Q: The target is coenzyme PQQ synthesis protein D (PqqD) from Couchioplanes caeruleus.

Target sequence: MYPTSVPTALLDVRVRRIGGDFLLSRADRSYSLSDSAAFIWQQIDGRRDATEIAHRLAAEYEVATDAALADTLGVLHELTGLGLLGHAETQTGTGA

Starting antibody Fv, with its heavy (H:) and light (L:) chains each numbered sequentially: VH: QVQLQQSGAEVKKPGESLKISCKGSGYNFTHHSIGWVRQMPGKGLEWMGIIYPKRSEIRYSPSFQGQVTISADKSISTAYMQWSSLKASDTAMYYCARGGPPLGLSPESRFRVRLDIWGQGTMVTVSS VL: DIQMTQSPSTLSASVGDRVTITCRASQSISNYLAWYQQKPGKAPKLLIYQASTLQSGVPSRFSGSESGTEFTLTISSLQPDDFATYYCQQYYSLPWTFGQGTKLEIK

In silico complex, binder last:
């Protein structure tokens, strides 16, 4: 993940809120997110890049912008490693 | 200004109890974690534990598990460390420090946070 | 537990010198490495996080780098204010661990 990457949630990820907990589920695995990690997830819309998500984190959690970018990239990297994010590549015609 | 203000120096005898405090100001206390670090006289830094006050989520270093109690009172933006029975070997400087929001998605990654703002320290001296 | 081995333990240098301090992790910690500065009687101060990102308000003469499990703090031109003890710390996994410190002294 880079500052200009545009993350997208995979279509088969389920989101649930149970007793104030925020859960993501895919392929028989579930992940309980902290409040701040859940906030980052909720900013992922397939249009915002990591820098815009980080600006939102910085504003919401009162974190310096460069620190928020480092934090955001860390979370997006972990979500990708868990198989919860897709690549949001530029939609170029493949001729296919 | 983001600040952590710690309670004043303590002089205690072995066997006495103690509760020291760390008050956060200039930020929303519940958005960030608070770590505790010991420094014995003339020695390096040792991580003792960390708390996320919003959820009362606490992790202890194995070296301090069962030796101290970490807690927080969100209503007054204050974290605490307690000893039920002090030993002479507890003589040290104790720092609180702000970690960022717990962002990791697994128990192992939950507290991958850096300590960006430190309190001034509380010197605890335990001697007969 | 991840051990952080810091070297040297003591470093003597003059104002204007370029100095390097190294820290080696016993296993991979990715880039979850911080550097702290501590002056006598004072709390530690965060200098660098994520191995190479400079904390806000820290002078640009400080820099950090990594190669595998070896991490380096560099001060490009030592100033009088830089004589202190420096600690590395991994925050990749609990328990967090610090290096034993490097005391940077006036030559």
């Amino acid at each position: 993940m880079y500052p200009t990457s545009v993350p997208t949630a995979l279509l088969d990820v389920r989101v649930r809120r149970i007793g104030g907990d925020f859960l993501l589920s895919r392929a028989d695995r579930s992940y309980s997110l902290s409040d701040s990690a859940a906030f980052i997830w909720q900013q992922i819309d397939g249009r915002r890049d990591a820098t815009e998500i980080a600006h939102r984190l910085a504003a919401e959690y009162e974190v310096a912008t460069d620190a928020a970018l480092a934090d955001t990239l860390g979370v997006l990297h972990e979500l990708t490693g868990l198989g919860l994010l897709g690549h949001a590549e530029t939609q170029t015609g493949t001729g296919a | 200004q983001v600040q952590l203000q710690q309670s004043g120096a303590e002089v205690k005898k072995p066997g006495e109890s103690l509760k020291i405090s760390c008050k956060g100001s200039g930020y929303n206390f519940t958005h960030h974690s608070i770590g505790w670090v010991r420094q014995m006289p003339g020695k390096g830094l040792e991580w003792m534990g960390i708390i996320y006050p919003k959820r009362s989520e606490i992790r202890y270093s194995p070296s301090f598990q069962g030796q101290v109690t970490i807690s927080a009172d969100k209503s007054i933006s204050t974290a605490y460390m307690q000893w039920s029975s002090l030993k002479a070997s507890d003589t040290a400087m104790y720092y609180c420090a702000r970690g960022g929001p717990p962002l990791g998605l697994s128990p192992e990654s939950r507290f991958r946070v850096r300590l960006d703002i430190w309190g001034q320290g509380t010197m605890v001296t335990v001697s007969s | 537990d991840i051990q952080m081995t810091q070297s040297p333990s003591t470093l003597s240098a003059s104002v204007g010198d370029r100095v390097t301090i190294t820290c080696r992790a016993s296993q991979s910690i990715s880039n979850y490495l911080a550097w702290y500065q501590q002056k006598p009687g004072k709390a530690p101060k965060l200098l660098i996080y994520q191995a190479s990102t400079l904390q806000s308000g820290v002078p640009s003469r400080f820099s950090g780098s990594e190669s595998g499990t070896e991490f380096t703090l560099t001060i490009s031109s030592l100033q009088p204010d830089d004589f202190a003890t420096y600690y590395c710390q991994q925050y990749y996994s609990l328990p967090w661990t610090f290096g034993q410190g490097t005391k940077l002294e006036i030559k």

A: Every structure and binding effect discussed here is computed rather than measured.

Q: True or false: H:L103→Y with H:G104→K strengthens binding.

A: False; predicted binding weakens, so the start remains the working design. In CDR-H3, H:L103 rests against the target's S36, D71 and V75 (target residues take no prefix). Tyrosine keeps only the D71 packing. Both new residues make backbone hydrogen bonds, but H:L105 and H:S109 lose their bonds to E78, suggesting that the added bulk unsettles the loop.

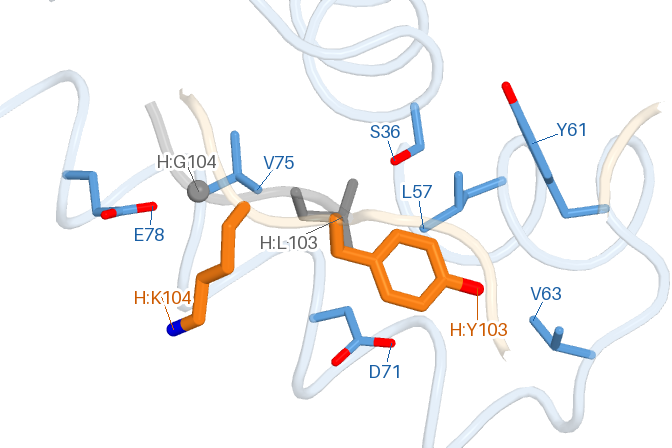
H:L103→Y and H:G104→K near S36, D71, V75 and E78, with old side chains gray, new ones orange and target residues blue. The close-ups each come from a single predicted structure, whose polar contacts are dashed; the description keeps to bonds found in a majority of the models.

Q: Does H:H31→R with H:F111→Y make the binder stickier?

A: Yes, it is predicted to be stickier, and both edits stay. In CDR-H1, arginine keeps histidine's contact with Y61 and adds a salt bridge to E60 and a hydrogen bond to its backbone. Neither ring at H:111 steadily touches the target, so the charge pair is the likelier cause, though this round cannot separate the edits.

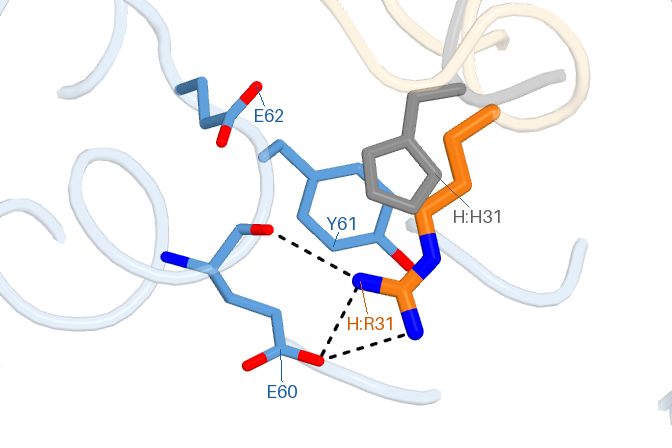
H:H31→R beside E60, Y61 and E62.

Q: Does the L:W96→A variant lose affinity?

A: No, it gains predicted affinity and becomes the working design. This CDR-L3 position has no lasting target contact before or after, so the contacts don't explain the gain.

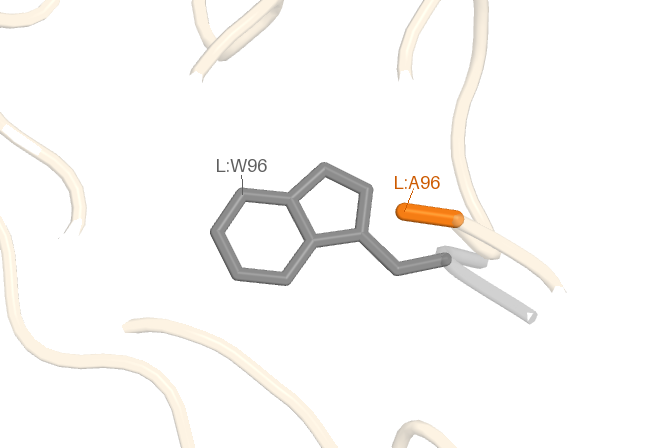
L:W96→A, with no target residue near enough to draw.

Q: Which way does binding move with H:K54→S and H:L103→F?

A: Downward in the prediction, so both are dropped. In CDR-H2, serine replaces lysine's salt bridge and packing with a hydrogen bond to the same residue, D35. Phenylalanine keeps leucine's partners and also reaches I40 and L57. The lost charge may outweigh that, or the ring may fit less comfortably.

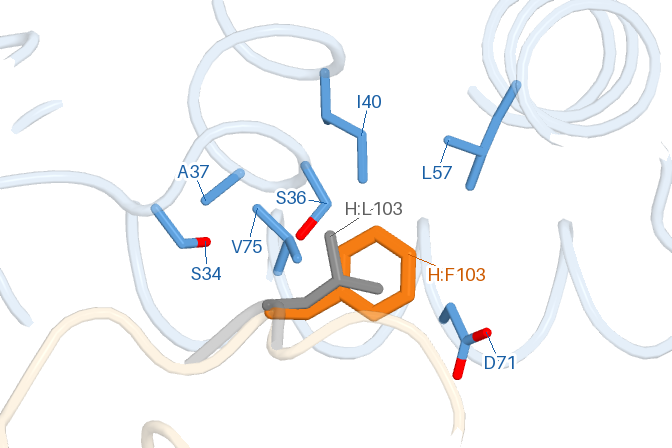
H:L103→F among S36, I40, L57, D71 and V75.

Q: Will the target be bound less tightly after H:R31→K and H:G104→V?

A: Yes, less tightly, as modelled, and neither is kept. Lysine preserves the E60 salt bridge. Valine engages S34, but H:L105 leaves L82, and both it and H:S109 lose their hydrogen bonds to E78. The loop may need glycine's small size or flexibility.

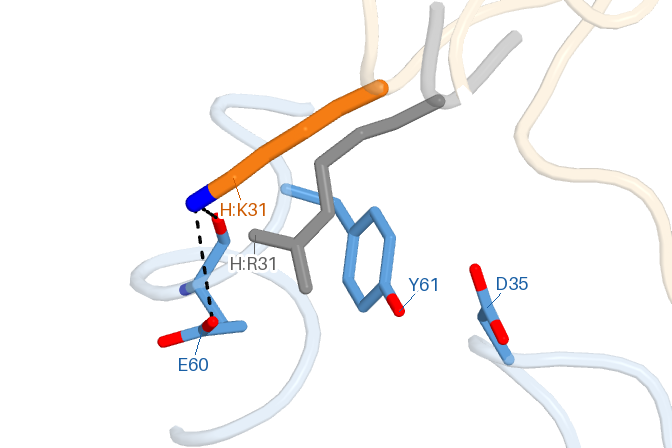
H:R31→K near D35, E60 and Y61.

Q: True or false: H:R31→W with L:Y32→Q strengthens binding.

A: False; computed binding gets weaker, and the working design stands. Tryptophan lies against D35, E60 and Y61 and hydrogen-bonds to E60, but cannot form a salt bridge. Glutamine gives up tyrosine's faint contact with G74. The binder also shifts, and H:K54 loses its salt bridge to D35.

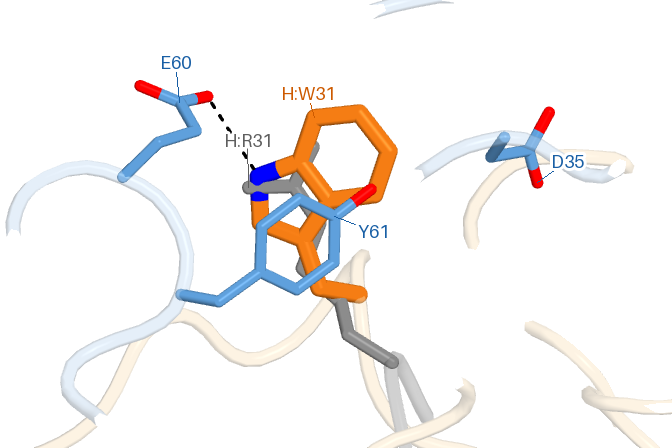
H:R31→W near D35, E60 and Y61.

Q: Does H:Y52→F with H:S106→D make it stickier?

A: No, it is expected to be less sticky, so both are discarded. Removing the tyrosine hydroxyl removes a hydrogen bond to D35. The new aspartate pairs backbone to backbone with S32, while the H:L105 and H:S109 bonds to E78 disappear, perhaps because the two acids repel.

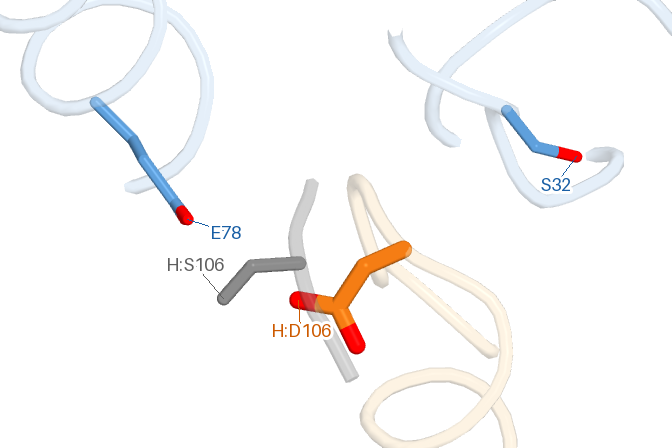
H:S106→D with S32 and E78.

Q: Does the variant with H:S109→A and H:R112→Q lose affinity?

A: Yes, much predicted affinity is lost, and neither edit stays. Alanine lacks the hydroxyl that bonds to E78, and glutamine removes a positive charge that sits at the edge of that same acid. Together they probably leave E78 short of partners.

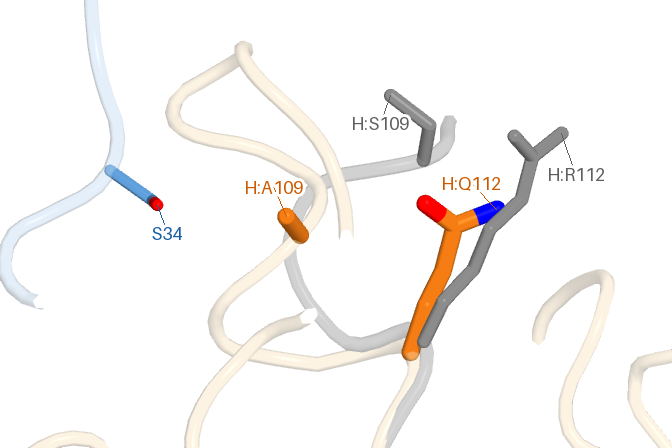
H:S109→A and H:R112→Q near S34, with the old binder overlaid on the new pose.

Q: In which direction do H:Y52→R and H:S106→P take binding?

A: Sharply downward, by prediction, so both are set aside. Arginine forms a salt bridge with D35, but H:K54 loses its own, and H:R55 loses one with D21. CDR-H2 may be overcrowded with positive charge. Proline only grazes S32 and E78 and could constrain CDR-H3.

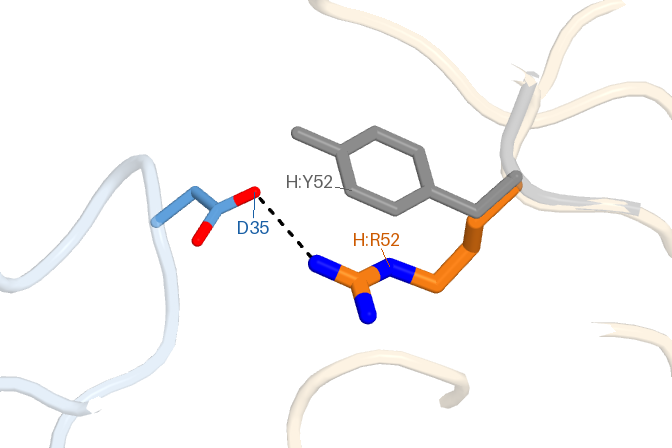
H:Y52→R beside D35, with the old binder overlaid on the new pose.

Q: Will the target be held less tightly after H:S109→D?

A: Yes, far less tightly in the model, so serine stays. Its hydrogen bond to E78 goes, along with bonds made by H:L105, H:R110 and H:R114. A carboxylate cannot replace the hydroxyl as a donor and is probably repelled by E78.

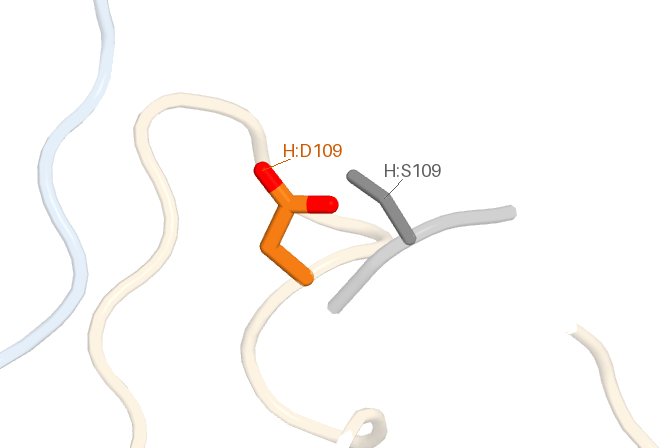
H:S109→D, with the old binder overlaid on the new pose and no target residue near enough to draw.

Q: True or false: H:R31→G strengthens binding.

A: False; predicted binding is much weaker, and arginine is retained. Glycine forfeits the E60 salt bridge and nearly all contact with Y61, while L:Y49 lets go of A67. As a lone edit, this points directly to the value of the H:31 side chain.

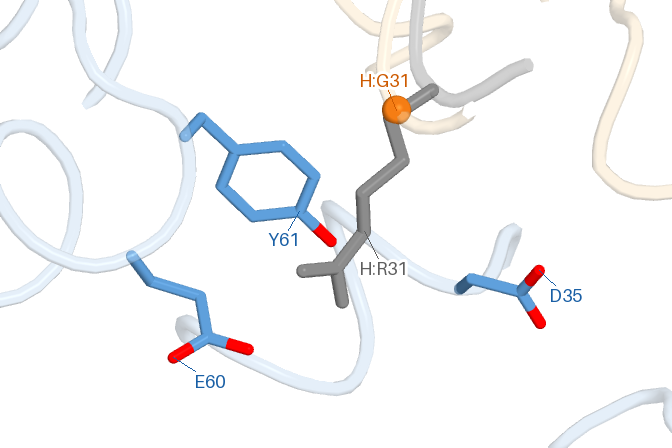
H:R31→G near D35, E60 and Y61.

Q: Does H:H32→F make the binder stickier?

A: Yes, stickier as computed, and the edit joins the working design. Histidine's hydrogen bond to the Y61 backbone gives way to packing against Y61 and V63. A nonpolar ring seems to suit this hydrophobic patch better.

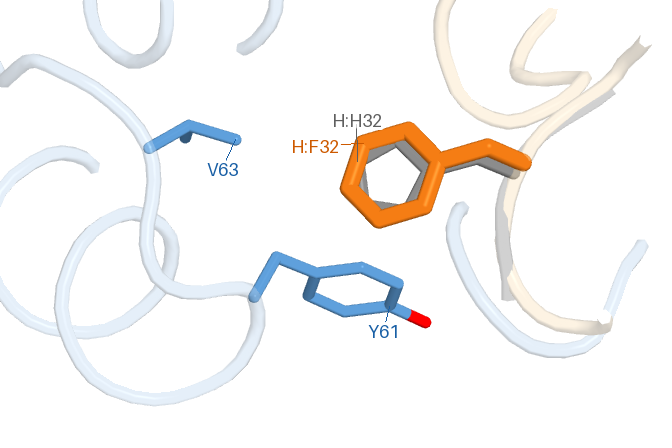
H:H32→F beside Y61 and V63.

Q: Does combining H:L103→F with H:G104→T cost affinity?

A: Yes, the predicted loss is large, so neither is kept. The binder shifts, with phenylalanine leaving V75 for L57, Y61, V63 and A68, and threonine's backbone bonding to S34. H:P101 comes off Y61. Again, larger residues here seem to rearrange the interface at a cost.

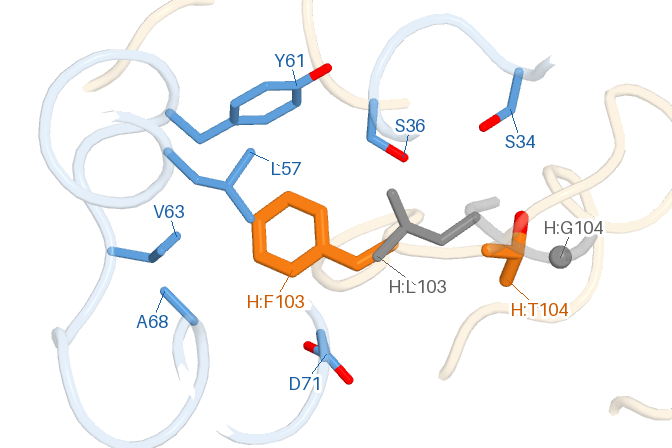
H:L103→F and H:G104→T among S34, L57, Y61, V63 and A68.

Q: Which way does binding go with H:L105→F?

A: Steeply downward in the prediction, so leucine remains. It nestles against L33, E78, L79 and L82. Phenylalanine keeps these and adds V75, but its backbone bonds to S34 instead of E78, the binder moves, and H:S109 also loses E78. The ring is probably too large to sit as leucine does.

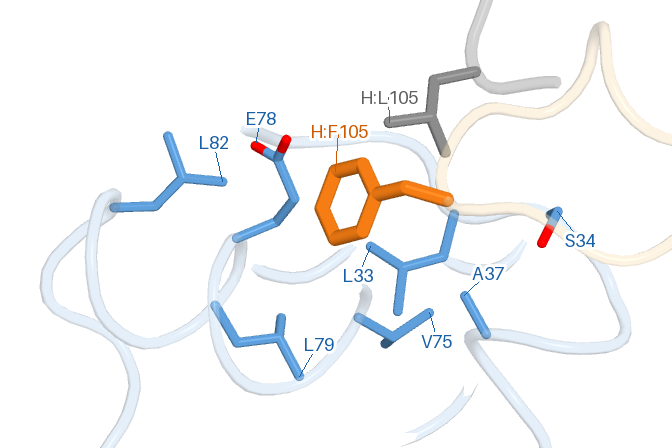
H:L105→F among L33, V75, E78, L79 and L82, with the old binder overlaid on the new pose.

Q: Will the target be bound less tightly after H:L103→R and H:R114→I?

A: Yes, far less tightly by prediction, and both are dropped. The variant cannot be placed reliably on the target, so its contacts are unknown. Plausibly, arginine brings charge into a partly nonpolar site, while isoleucine cannot replace the salt bridge from H:R114 to D71.

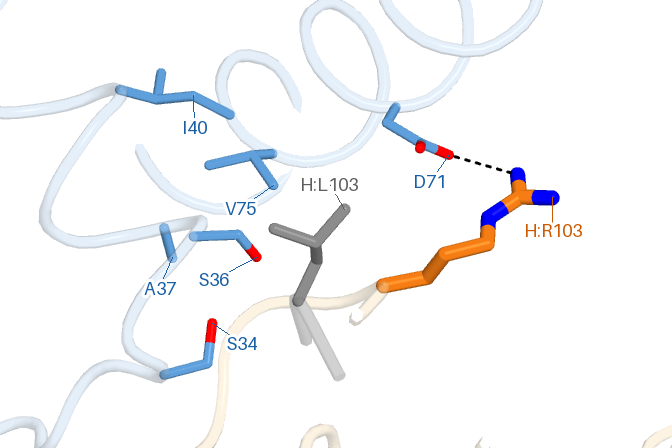
H:L103→R with S36, I40, D71 and V75.

Q: True or false: H:R55→D with H:S106→T strengthens binding.

A: True, predicted binding improves, and both are carried forward. Aspartate gives up arginine's salt bridge to D21 and hydrogen bond to the G20 backbone. Threonine settles against Y31, whereas serine only brushes E78. Its extra methyl group may help, but neither edit is tested alone.

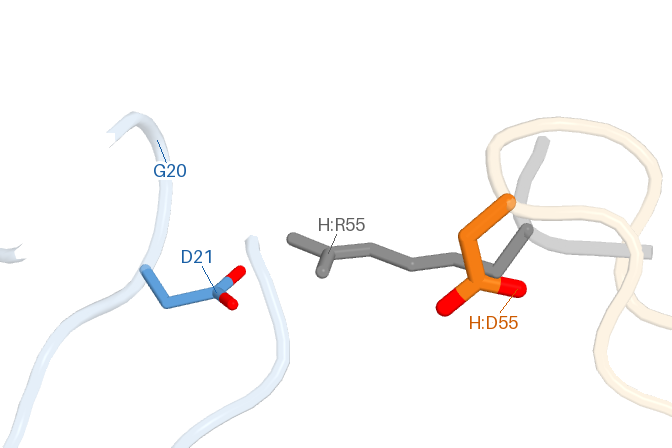
H:R55→D near G20 and D21.

Q: Which design comes out best overall?

A: The one carrying H:H31→R, H:H32→F, H:R55→D, H:S106→T, H:F111→Y and L:W96→A. It is predicted to bind far better than the start, with a confidently modelled interface.

Its sequence: VH: QVQLQQSGAEVKKPGESLKISCKGSGYNFTRFSIGWVRQMPGKGLEWMGIIYPKDSEIRYSPSFQGQVTISADKSISTAYMQWSSLKASDTAMYYCARGGPPLGLTPESRYRVRLDIWGQGTMVTVSS VL: DIQMTQSPSTLSASVGDRVTITCRASQSISNYLAWYQQKPGKAPKLLIYQASTLQSGVPSRFSGSESGTEFTLTISSLQPDDFATYYCQQYYSLPATFGQGTKLEIK

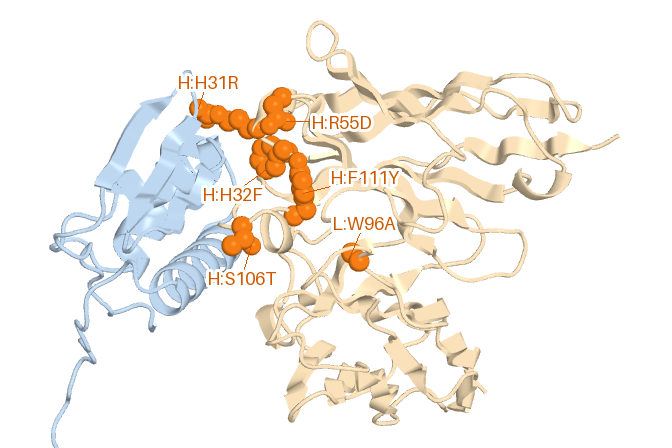
The final complex, with the target pale blue, the binder pale orange and side chains that differ from the start as orange spheres.

Q: What does this target want from a binder?

A: The predictions favor positive charges and hydrogen-bond donors facing its acids: H:R31 at E60, H:Y52 and H:K54 at D35, H:R114 at D71, and H:S109, H:R112 and the H:L105 backbone at E78. The salt bridge to D21 appears dispensable.

They also favor nonpolar side chains of fitting size: H:F32 and H:P101 around Y61, H:L103 against I40 and V75, and H:L105 among L33, L79 and L82. H:T106 adds contact with Y31, and the H:P102 backbone holds S34 and S36.

They argue against removing the charge at H:31, placing an acid at H:109, or enlarging H:103 to H:105, although H:103 and H:104 change only in paired edits. Above all, designs that give up the hydrogen bonds to E78 fare worse, even when new contacts appear elsewhere.